Engineer: The target is a Tse2 ADP-ribosyltransferase toxin domain-containing protein from Cyanophyceae.

Target sequence: MIKTPVDLYRRGNATSPRMDHVRPNKDIAIYENNGQIWVKETLVDGQTPGGISTFSVQGIGNNWWKLDRGISIPSELELINDRGNHWLWKPLFPMSIETYQQALRVIGEFFYRVS

Starting minibinder: MLKKLVEEKLKEAKEEGYKRAIVILSIENEKGKKLAILVFYDFEKGKLKVKKFKTLKEALKEYGKIFKKYPDIDPVLFSKPVKASDEEIEELLQ

In silico complex, binder last:
Amino acid sequence: MIKTPVDLYRRGNATSPRMDHVRPNKDIAIYENNGQIWVKETLVDGQTPGGISTFSVQGIGNNWWKLDRGISIPSELELINDRGNHWLWKPLFPMSIETYQQALRVIGEFFYRVS
Amino acid sequence: MLKKLVEEKLKEAKEEGYKRAIVILSIENEKGKKLAILVFYDFEKGKLKVKKFKTLKEALKEYGKIFKKYPDIDPVLFSKPVKASDEEIEELLQ
């Protein structure tokens, strides 16, 4: 059982950390499979890891949400520290965008608003 | 209802302070025919654009062009086909 190693922060809105707000081809590369949208594990370059961003430090402004360290990582996801304070919630394998979003919603329920 | 679903997503983007929003839908009509719709709304100009495409791939290509012009746009993407009647589709296109 893999758990989050540090406190993590994400800017969302007044009601949600928006963990499931996936920007196509910006956060992660997408493709069509049998008429449905799927996510890859990378950005559009096919090399750089993709996924939803969180940070180990809180930023400026309102609507920051915090995930305490020690929370179980959904089995569909891998959490990586790809640079500095940036922590990326990468899909462990290609999947439908709905599957990815559902896993992100599971972890998203553990965030609480701090600003 | 298709139009109401789109309006809800546009309202969410506006409430977040985005200047422009886009909704991309894969649709299956009552006869099982698949199509895609792209809805773009520029809240600053008050302009709405709705385009129909034969395939989701074509809609995503158009999204890519819009994203290049407006990289801070708020995209909403539905992962599976939304079932809608031909009447609901035409209402959205108007």

Analyst: All structures and binding effects here are computed estimates, untested by experiment.

Engineer: What does L56I/F67V do? In the binder's second helix, Leu56 rests against target Glu32 and Ile37, and Phe67 against target Lys26.

Analyst: Computed binding goes down, and the mutant has no reliable placement on the target. Both replacements are beta-branched, which may suit this helix poorly. The starting design remains the current lead.

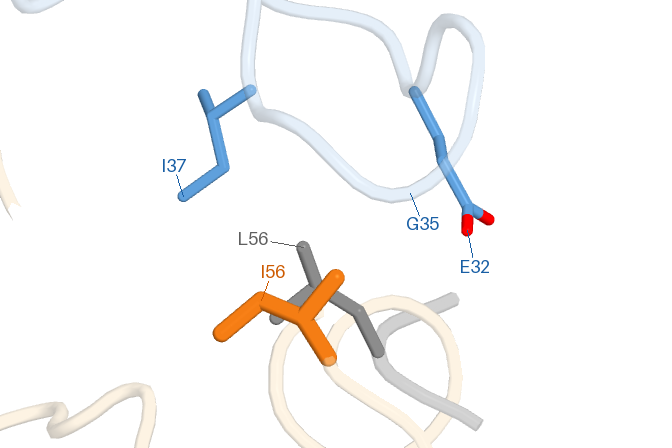
L56I near target Glu32 and Ile37, with the old side chain gray, the new one orange and target residues blue. Only one of the repeated predictions is pictured each time, with dashes for its possible hydrogen bonds; the text counts only contacts that most of the models share.

Engineer: And K34E/L60V? Binder Lys34, on the second strand, grazes target Asn34, while Leu60, on the second helix, meets target Ile30.

Analyst: It underperforms in silico, with no dependable pose. Valine may be too short to reach target Ile30, although the charge reversal could also matter.

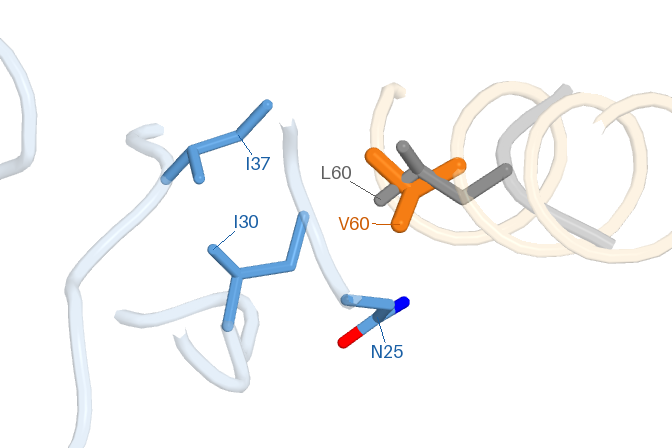
L60V beside target Ile30 and Ile37.

Engineer: What about K57Q/Y63F/F78M? Binder Tyr63 lies against target Pro24 and hydrogen-bonds to its backbone. Binder Lys57 and Phe78 only brush target Glu32 and Ile37, respectively.

Analyst: That is a predicted loss, and the new contacts are uncertain. Removing the tyrosine hydroxyl is a plausible cause, but the three changes cannot be separated.

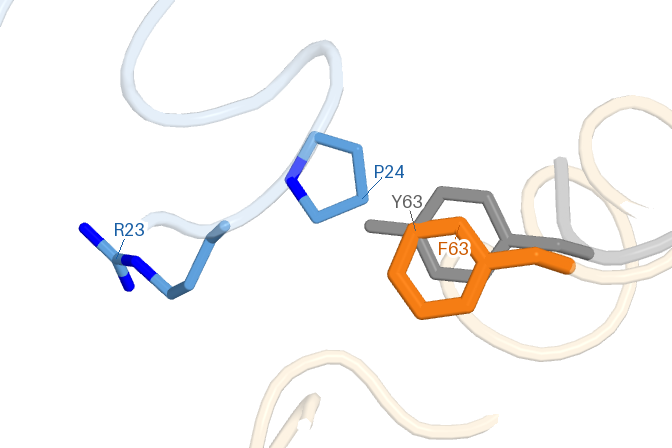
Y63F beside target Arg23 and Pro24.

Engineer: L60F alone puts an aromatic ring where the binder's leucine touches target Ile30. How does it fare?

Analyst: It is expected to reduce affinity, and no clear binding arrangement emerges. Phenylalanine is still hydrophobic, so size or shape is the likelier problem.

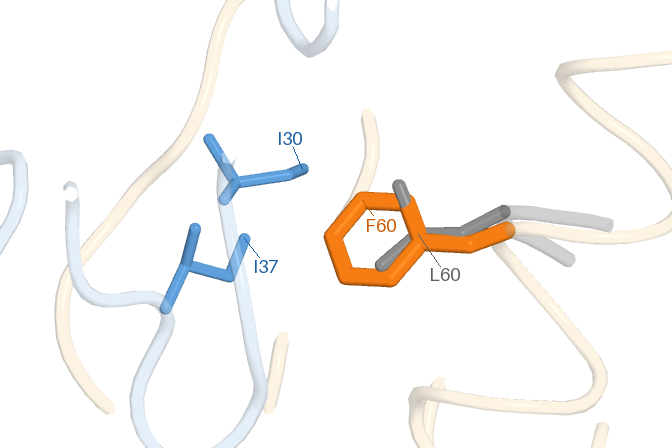
L60F with target Ile30 and Ile37.

Engineer: Take L56Y/K80N. Binder Leu56 contacts target Glu32 and Ile37, and Lys80, on the fourth strand, forms a salt bridge with target Glu98.

Analyst: The modelled interface deteriorates, leaving the pose in doubt. Neutral asparagine cannot keep the salt bridge, and tyrosine may crowd the leucine's site. Either could contribute.

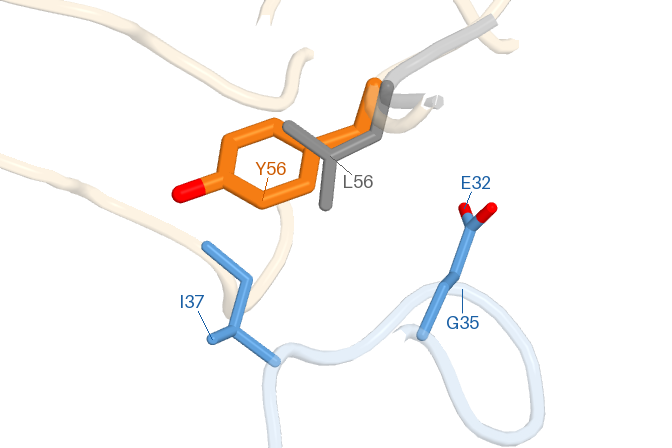
L56Y overlaid on the earlier pose, near target Glu32 and Ile37.

Engineer: How about K57N/L77W? Binder Lys57 hardly reaches target Glu32, while Leu77, on the fourth strand, sits against target Pro24 and Ile37.

Analyst: Computed binding falls. There is no trustworthy pose to inspect, but tryptophan may be too bulky for that spot.

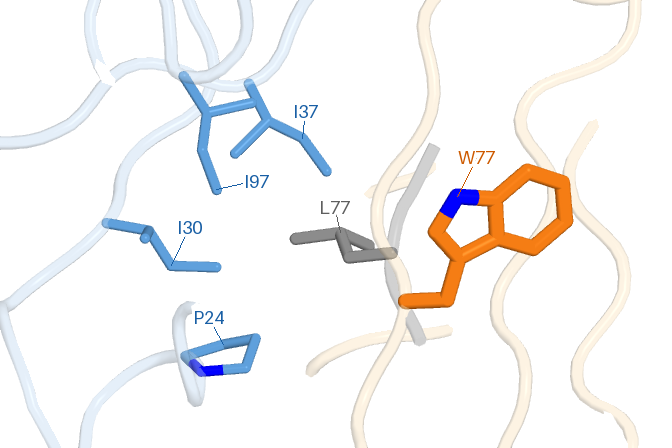
L77W overlaid on the earlier pose, among target Pro24, Ile37 and Ile97.

Engineer: What happens with E16Q/Y63F? Glu16, on the binder's first helix, skims target Asn13 and Arg18, and binder Tyr63 has its hydrogen bond to target Pro24.

Analyst: The mutant underperforms in silico and cannot be placed with confidence. Both mutants containing Y63F do worse, which suggests the hydroxyl helps the starting pose, though neither isolates it.

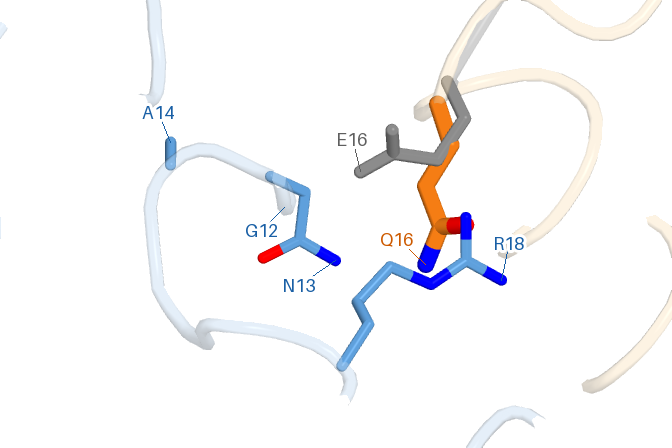
E16Q overlaid on the earlier pose, near target Asn13 and Arg18.

Engineer: And F67D/S79T/K80Y? Binder Ser79 pairs backbone to backbone with target Ile37, touches Ile97 and hydrogen-bonds to Glu98. Binder Phe67 meets target Lys26, and binder Lys80 bridges to target Glu98.

Analyst: It gives a predicted loss, with no settled pose. Giving up an aromatic contact and a salt bridge together could explain that, whatever threonine does.

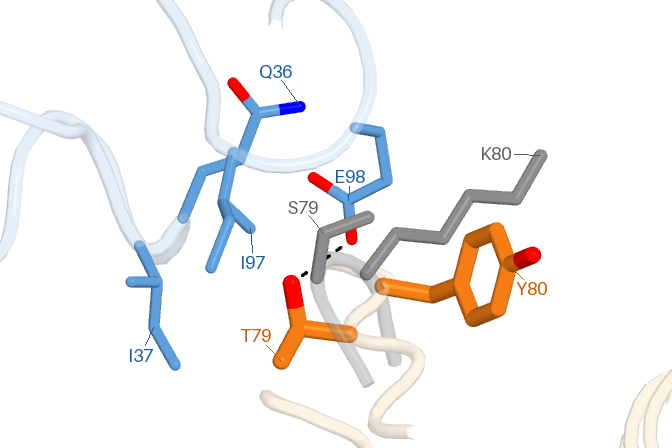
S79T/K80Y near target Ile37, Ile97 and Glu98.

Engineer: Y63V/S79F shrinks the binder residue on target Pro24 and enlarges the one by target Ile37, Ile97 and Glu98. What follows?

Analyst: Affinity is expected to drop, and the contacts are unresolved. Valine lacks tyrosine's reach, and phenylalanine may not fit where serine's backbone approaches the target so closely.

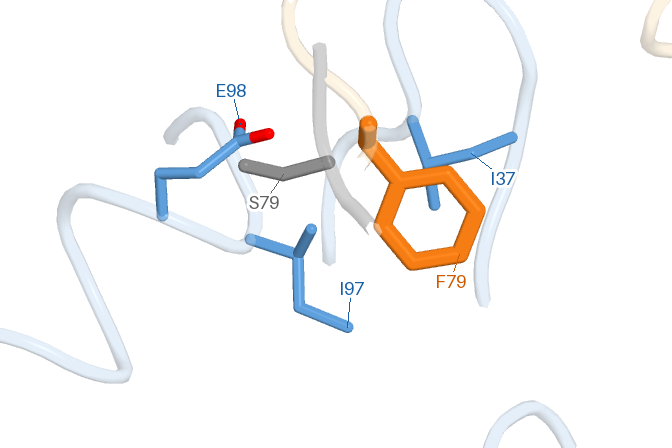
S79F beside target Ile37, Ile97 and Glu98.

Engineer: What of L56H/S79Y, replacing that same serine and the binder leucine on target Glu32 and Ile37?

Analyst: Computed binding goes down, without a convincing pose. Histidine may be too polar for target Ile37, and tyrosine may obstruct the backbone pairing.

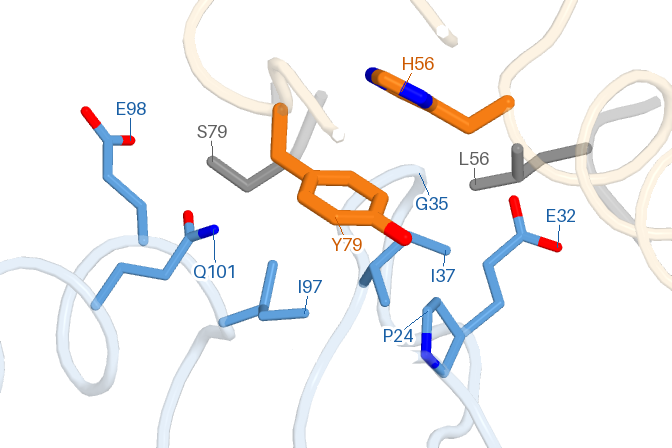
L56H/S79Y near target Glu32, Ile37 and Glu98.

Engineer: How does L60Y do at the binder's contact with target Ile30?

Analyst: It is a predicted loss, and its placement is unclear. Both aromatic replacements do worse on their own, suggesting this site has room for leucine but not a ring.

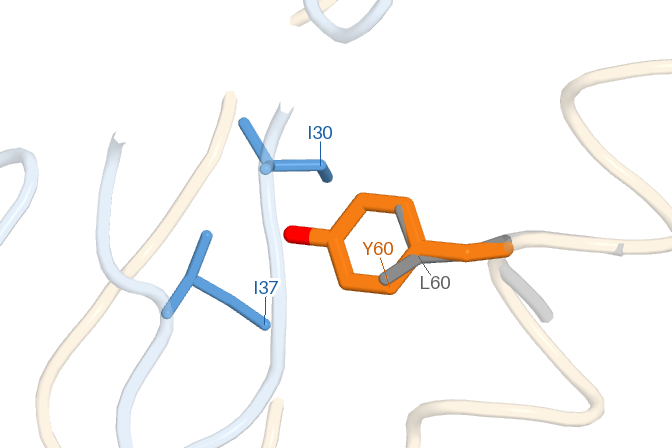
L60Y beside target Ile30 and Ile37.

Engineer: Consider E16D/L56W. Binder Glu16 lightly touches target Asn13 and Arg18, and binder Leu56 leans on target Glu32 and Ile37.

Analyst: The modelled interface deteriorates, with no firm pose. Every mutant replacing binder Leu56 has done worse, so tryptophan's bulk is suspect, but each also carries a second change.

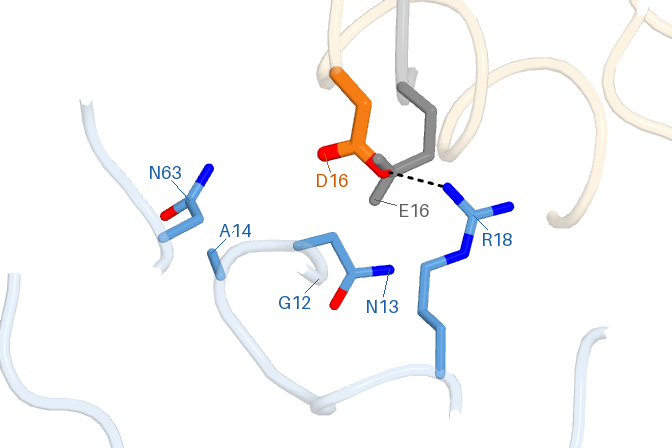
E16D near target Asn13 and Arg18.

Engineer: What does Y63Q do alone, where the binder's tyrosine covers and hydrogen-bonds to target Pro24?

Analyst: It underperforms in silico, and its contacts cannot be assigned. Glutamine can donate a hydrogen bond, but probably cannot replace a flat ring against proline.

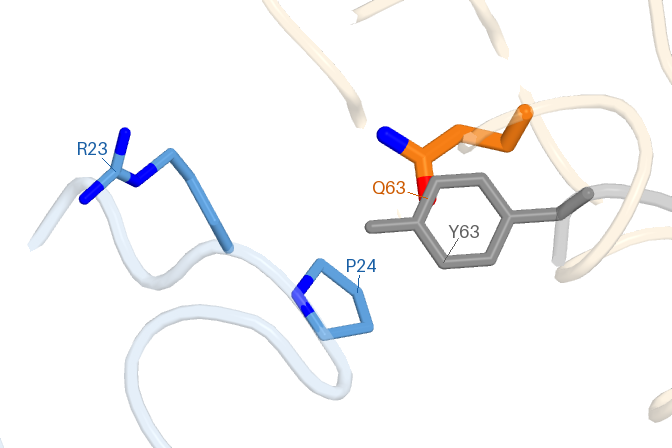
Y63Q with target Arg23 and Pro24.

Engineer: And F67K, at the binder phenylalanine lying against target Lys26?

Analyst: That is expected to reduce affinity. The pose is uncertain, but a positive charge facing the target's lysine would plausibly be repelled.

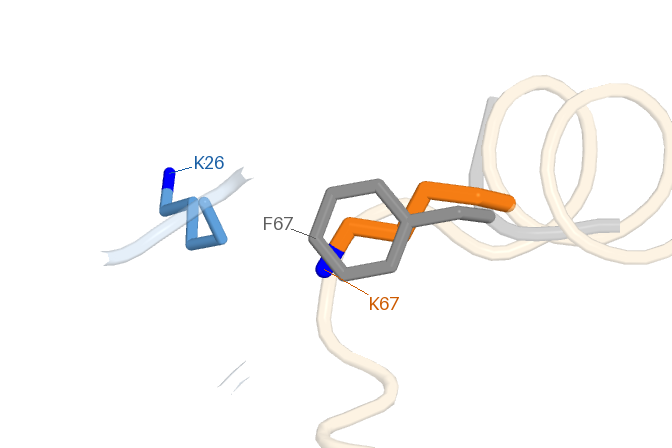
F67K overlaid on the earlier pose, beside target Lys26.

Engineer: What about E16D/P75M/P81T? Binder Glu16 grazes target Asn13 and Arg18. On the binder's fourth strand, Pro75 contacts target Arg23 and Pro24, and Pro81 contacts target Gln36.

Analyst: This is a large predicted gain, and the mutant becomes the current lead. The pose shifts. Binder Asp16 makes a salt bridge with target Arg105 and a backbone hydrogen bond to Asn13, though it sits near the target's negative Asp20. Binder Met75 makes a backbone hydrogen bond to target His21, and Thr81 keeps the contact with target Gln36.

Elsewhere, binder Glu12 pairs with target Arg105, and binder Gly17 and Tyr18 hydrogen-bond to target Asn13 and Asp20, respectively. Binder Asp74 loses its bond to target His21. Replacing prolines frees backbone amides and may let the strand settle so that the first helix engages, but no single change can take the credit.

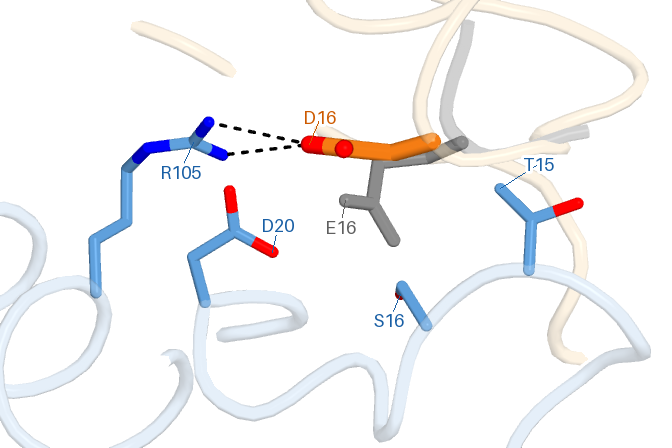
E16D near target Asp20 and Arg105, with the old binder overlaid on the new pose.

Engineer: In this lead, binder loop residue Asp74 forms a salt bridge with target Arg18. What does D74Q do?

Analyst: Computed binding drops sharply, and no reliable pose remains. Glutamine is longer and uncharged, so the salt bridge probably anchors this loop. The current lead keeps Asp74.

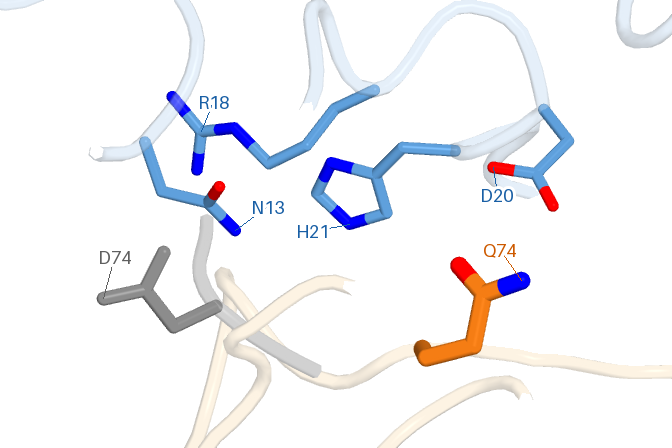
D74Q overlaid on the earlier pose, near target Arg18 and His21.

Engineer: And I73D? Ile73, in the same binder loop, rests against target Arg18.

Analyst: It outperforms the current lead in silico and replaces it. Binder Asp73 makes backbone hydrogen bonds to target Arg18 and His21, another hydrogen bond to His21, and a salt bridge with target Arg23. A carboxylate appears to suit this arginine-rich loop better than a hydrocarbon does.

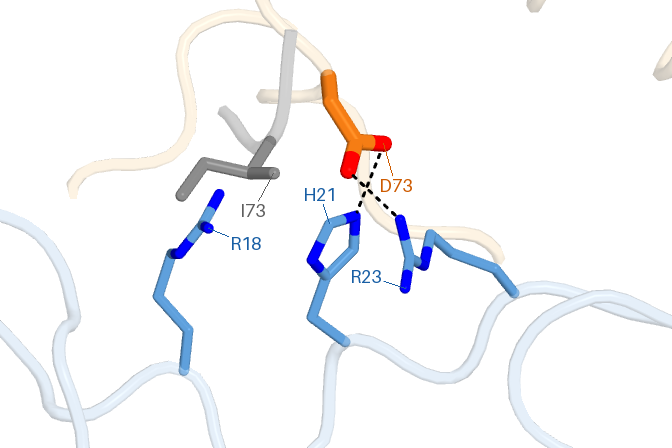
I73D among target Arg18, His21 and Arg23.

Engineer: How does D16Y/L77F fare? Binder Asp16 now has backbone bonds to target Asn13 and Ser16, and bridges to target Arg105 while lying near Asp20. Binder Leu77 touches target Pro24 and has a backbone bond to target Gln101.

Analyst: The modelled interface improves, making this the current lead. Both positions keep their backbone bonds. Binder Tyr16 trades the salt bridge for packing against target Arg105 and a hydrogen bond to Glu109. Binder Phe77 reaches target Ile37 and Ile97 as well as Pro24.

Binder Tyr18 and Phe78 gain packing while Glu12 and Leu56 lose some, and binder Lys9 approaches the like-charged target Arg105. Less repulsion from target Asp20 and fuller hydrophobic contact could both help, in unknown shares.

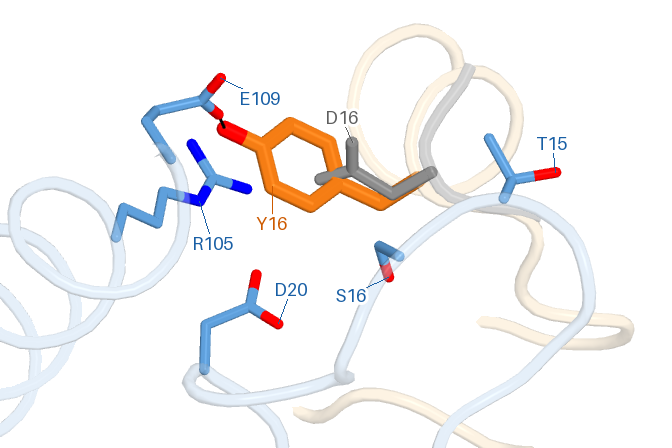
D16Y with target Ser16, Asp20, Arg105 and Glu109.

Engineer: What about S26N/V76K/F78Q? Ser26, on the binder's first strand, hydrogen-bonds to the backbone of target Gly35. Binder Val76 just brushes target Asp20, His21 and Gln101, and binder Phe78 lies against target Arg105.

Analyst: It is a predicted loss, so the current lead stands. Binder Asn26 keeps the hydrogen bond. Binder Lys76 gains a salt bridge with target Asp20 but sits near the positive Arg105. Binder Gln78 has no steady contact, and binder Tyr16 takes over from Tyr18 in packing against target Asp20. Repulsion and the missing ring may outweigh the new bridge.

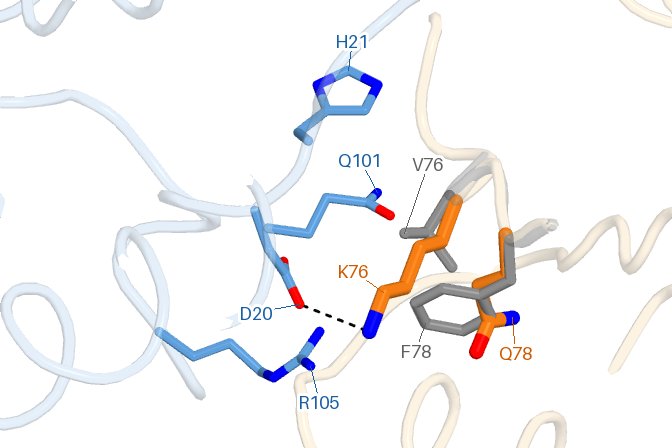
V76K/F78Q near target Asp20 and Arg105.

Engineer: Which design is best overall?

Analyst: The one carrying E16Y/I73D/P75M/L77F/P81T, a large predicted gain over the start, with a confidently modelled interface.

Its sequence: MLKKLVEEKLKEAKEYGYKRAIVILSIENEKGKKLAILVFYDFEKGKLKVKKFKTLKEALKEYGKIFKKYPDDDMVFFSKTVKASDEEIEELLQ

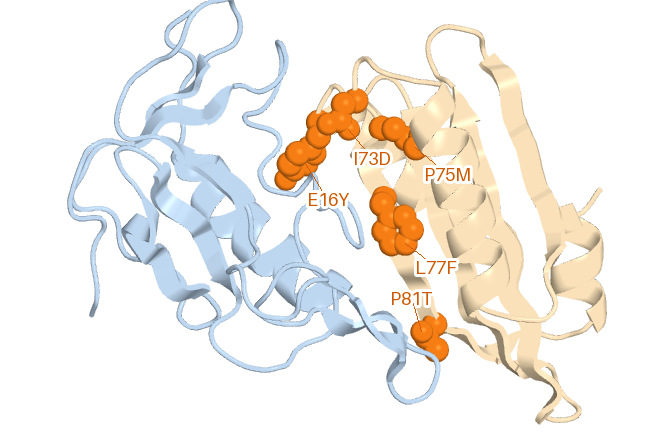
The final complex, with the target pale blue, the binder pale orange and side chains that differ from the start as orange spheres.

Engineer: What does this target want from a binder?

Analyst: The predictions favor aspartates at binder positions 73 and 74, facing target Arg23, His21 and Arg18, and single changes support both. They also favor binder Tyr16 against target Arg105 and Glu109, Phe77 on target Pro24, Ile37 and Ile97, and Met75 and Thr81 in place of prolines, although that evidence comes from combined changes.

On the binder's second helix, they favor keeping leucines at 56 and 60 against target Ile37 and Ile30, and aromatic rings at 63 and 67, judging from the starting pose. On its fourth strand, they lean toward Phe78, a small residue at 79, and Lys80 opposite target Glu98. They disfavor rings at binder positions 56, 60 and 79, a charge at 67, a neutral replacement for Asp74, and possibly lysine at 76, where reaching target Asp20 also means approaching Arg105.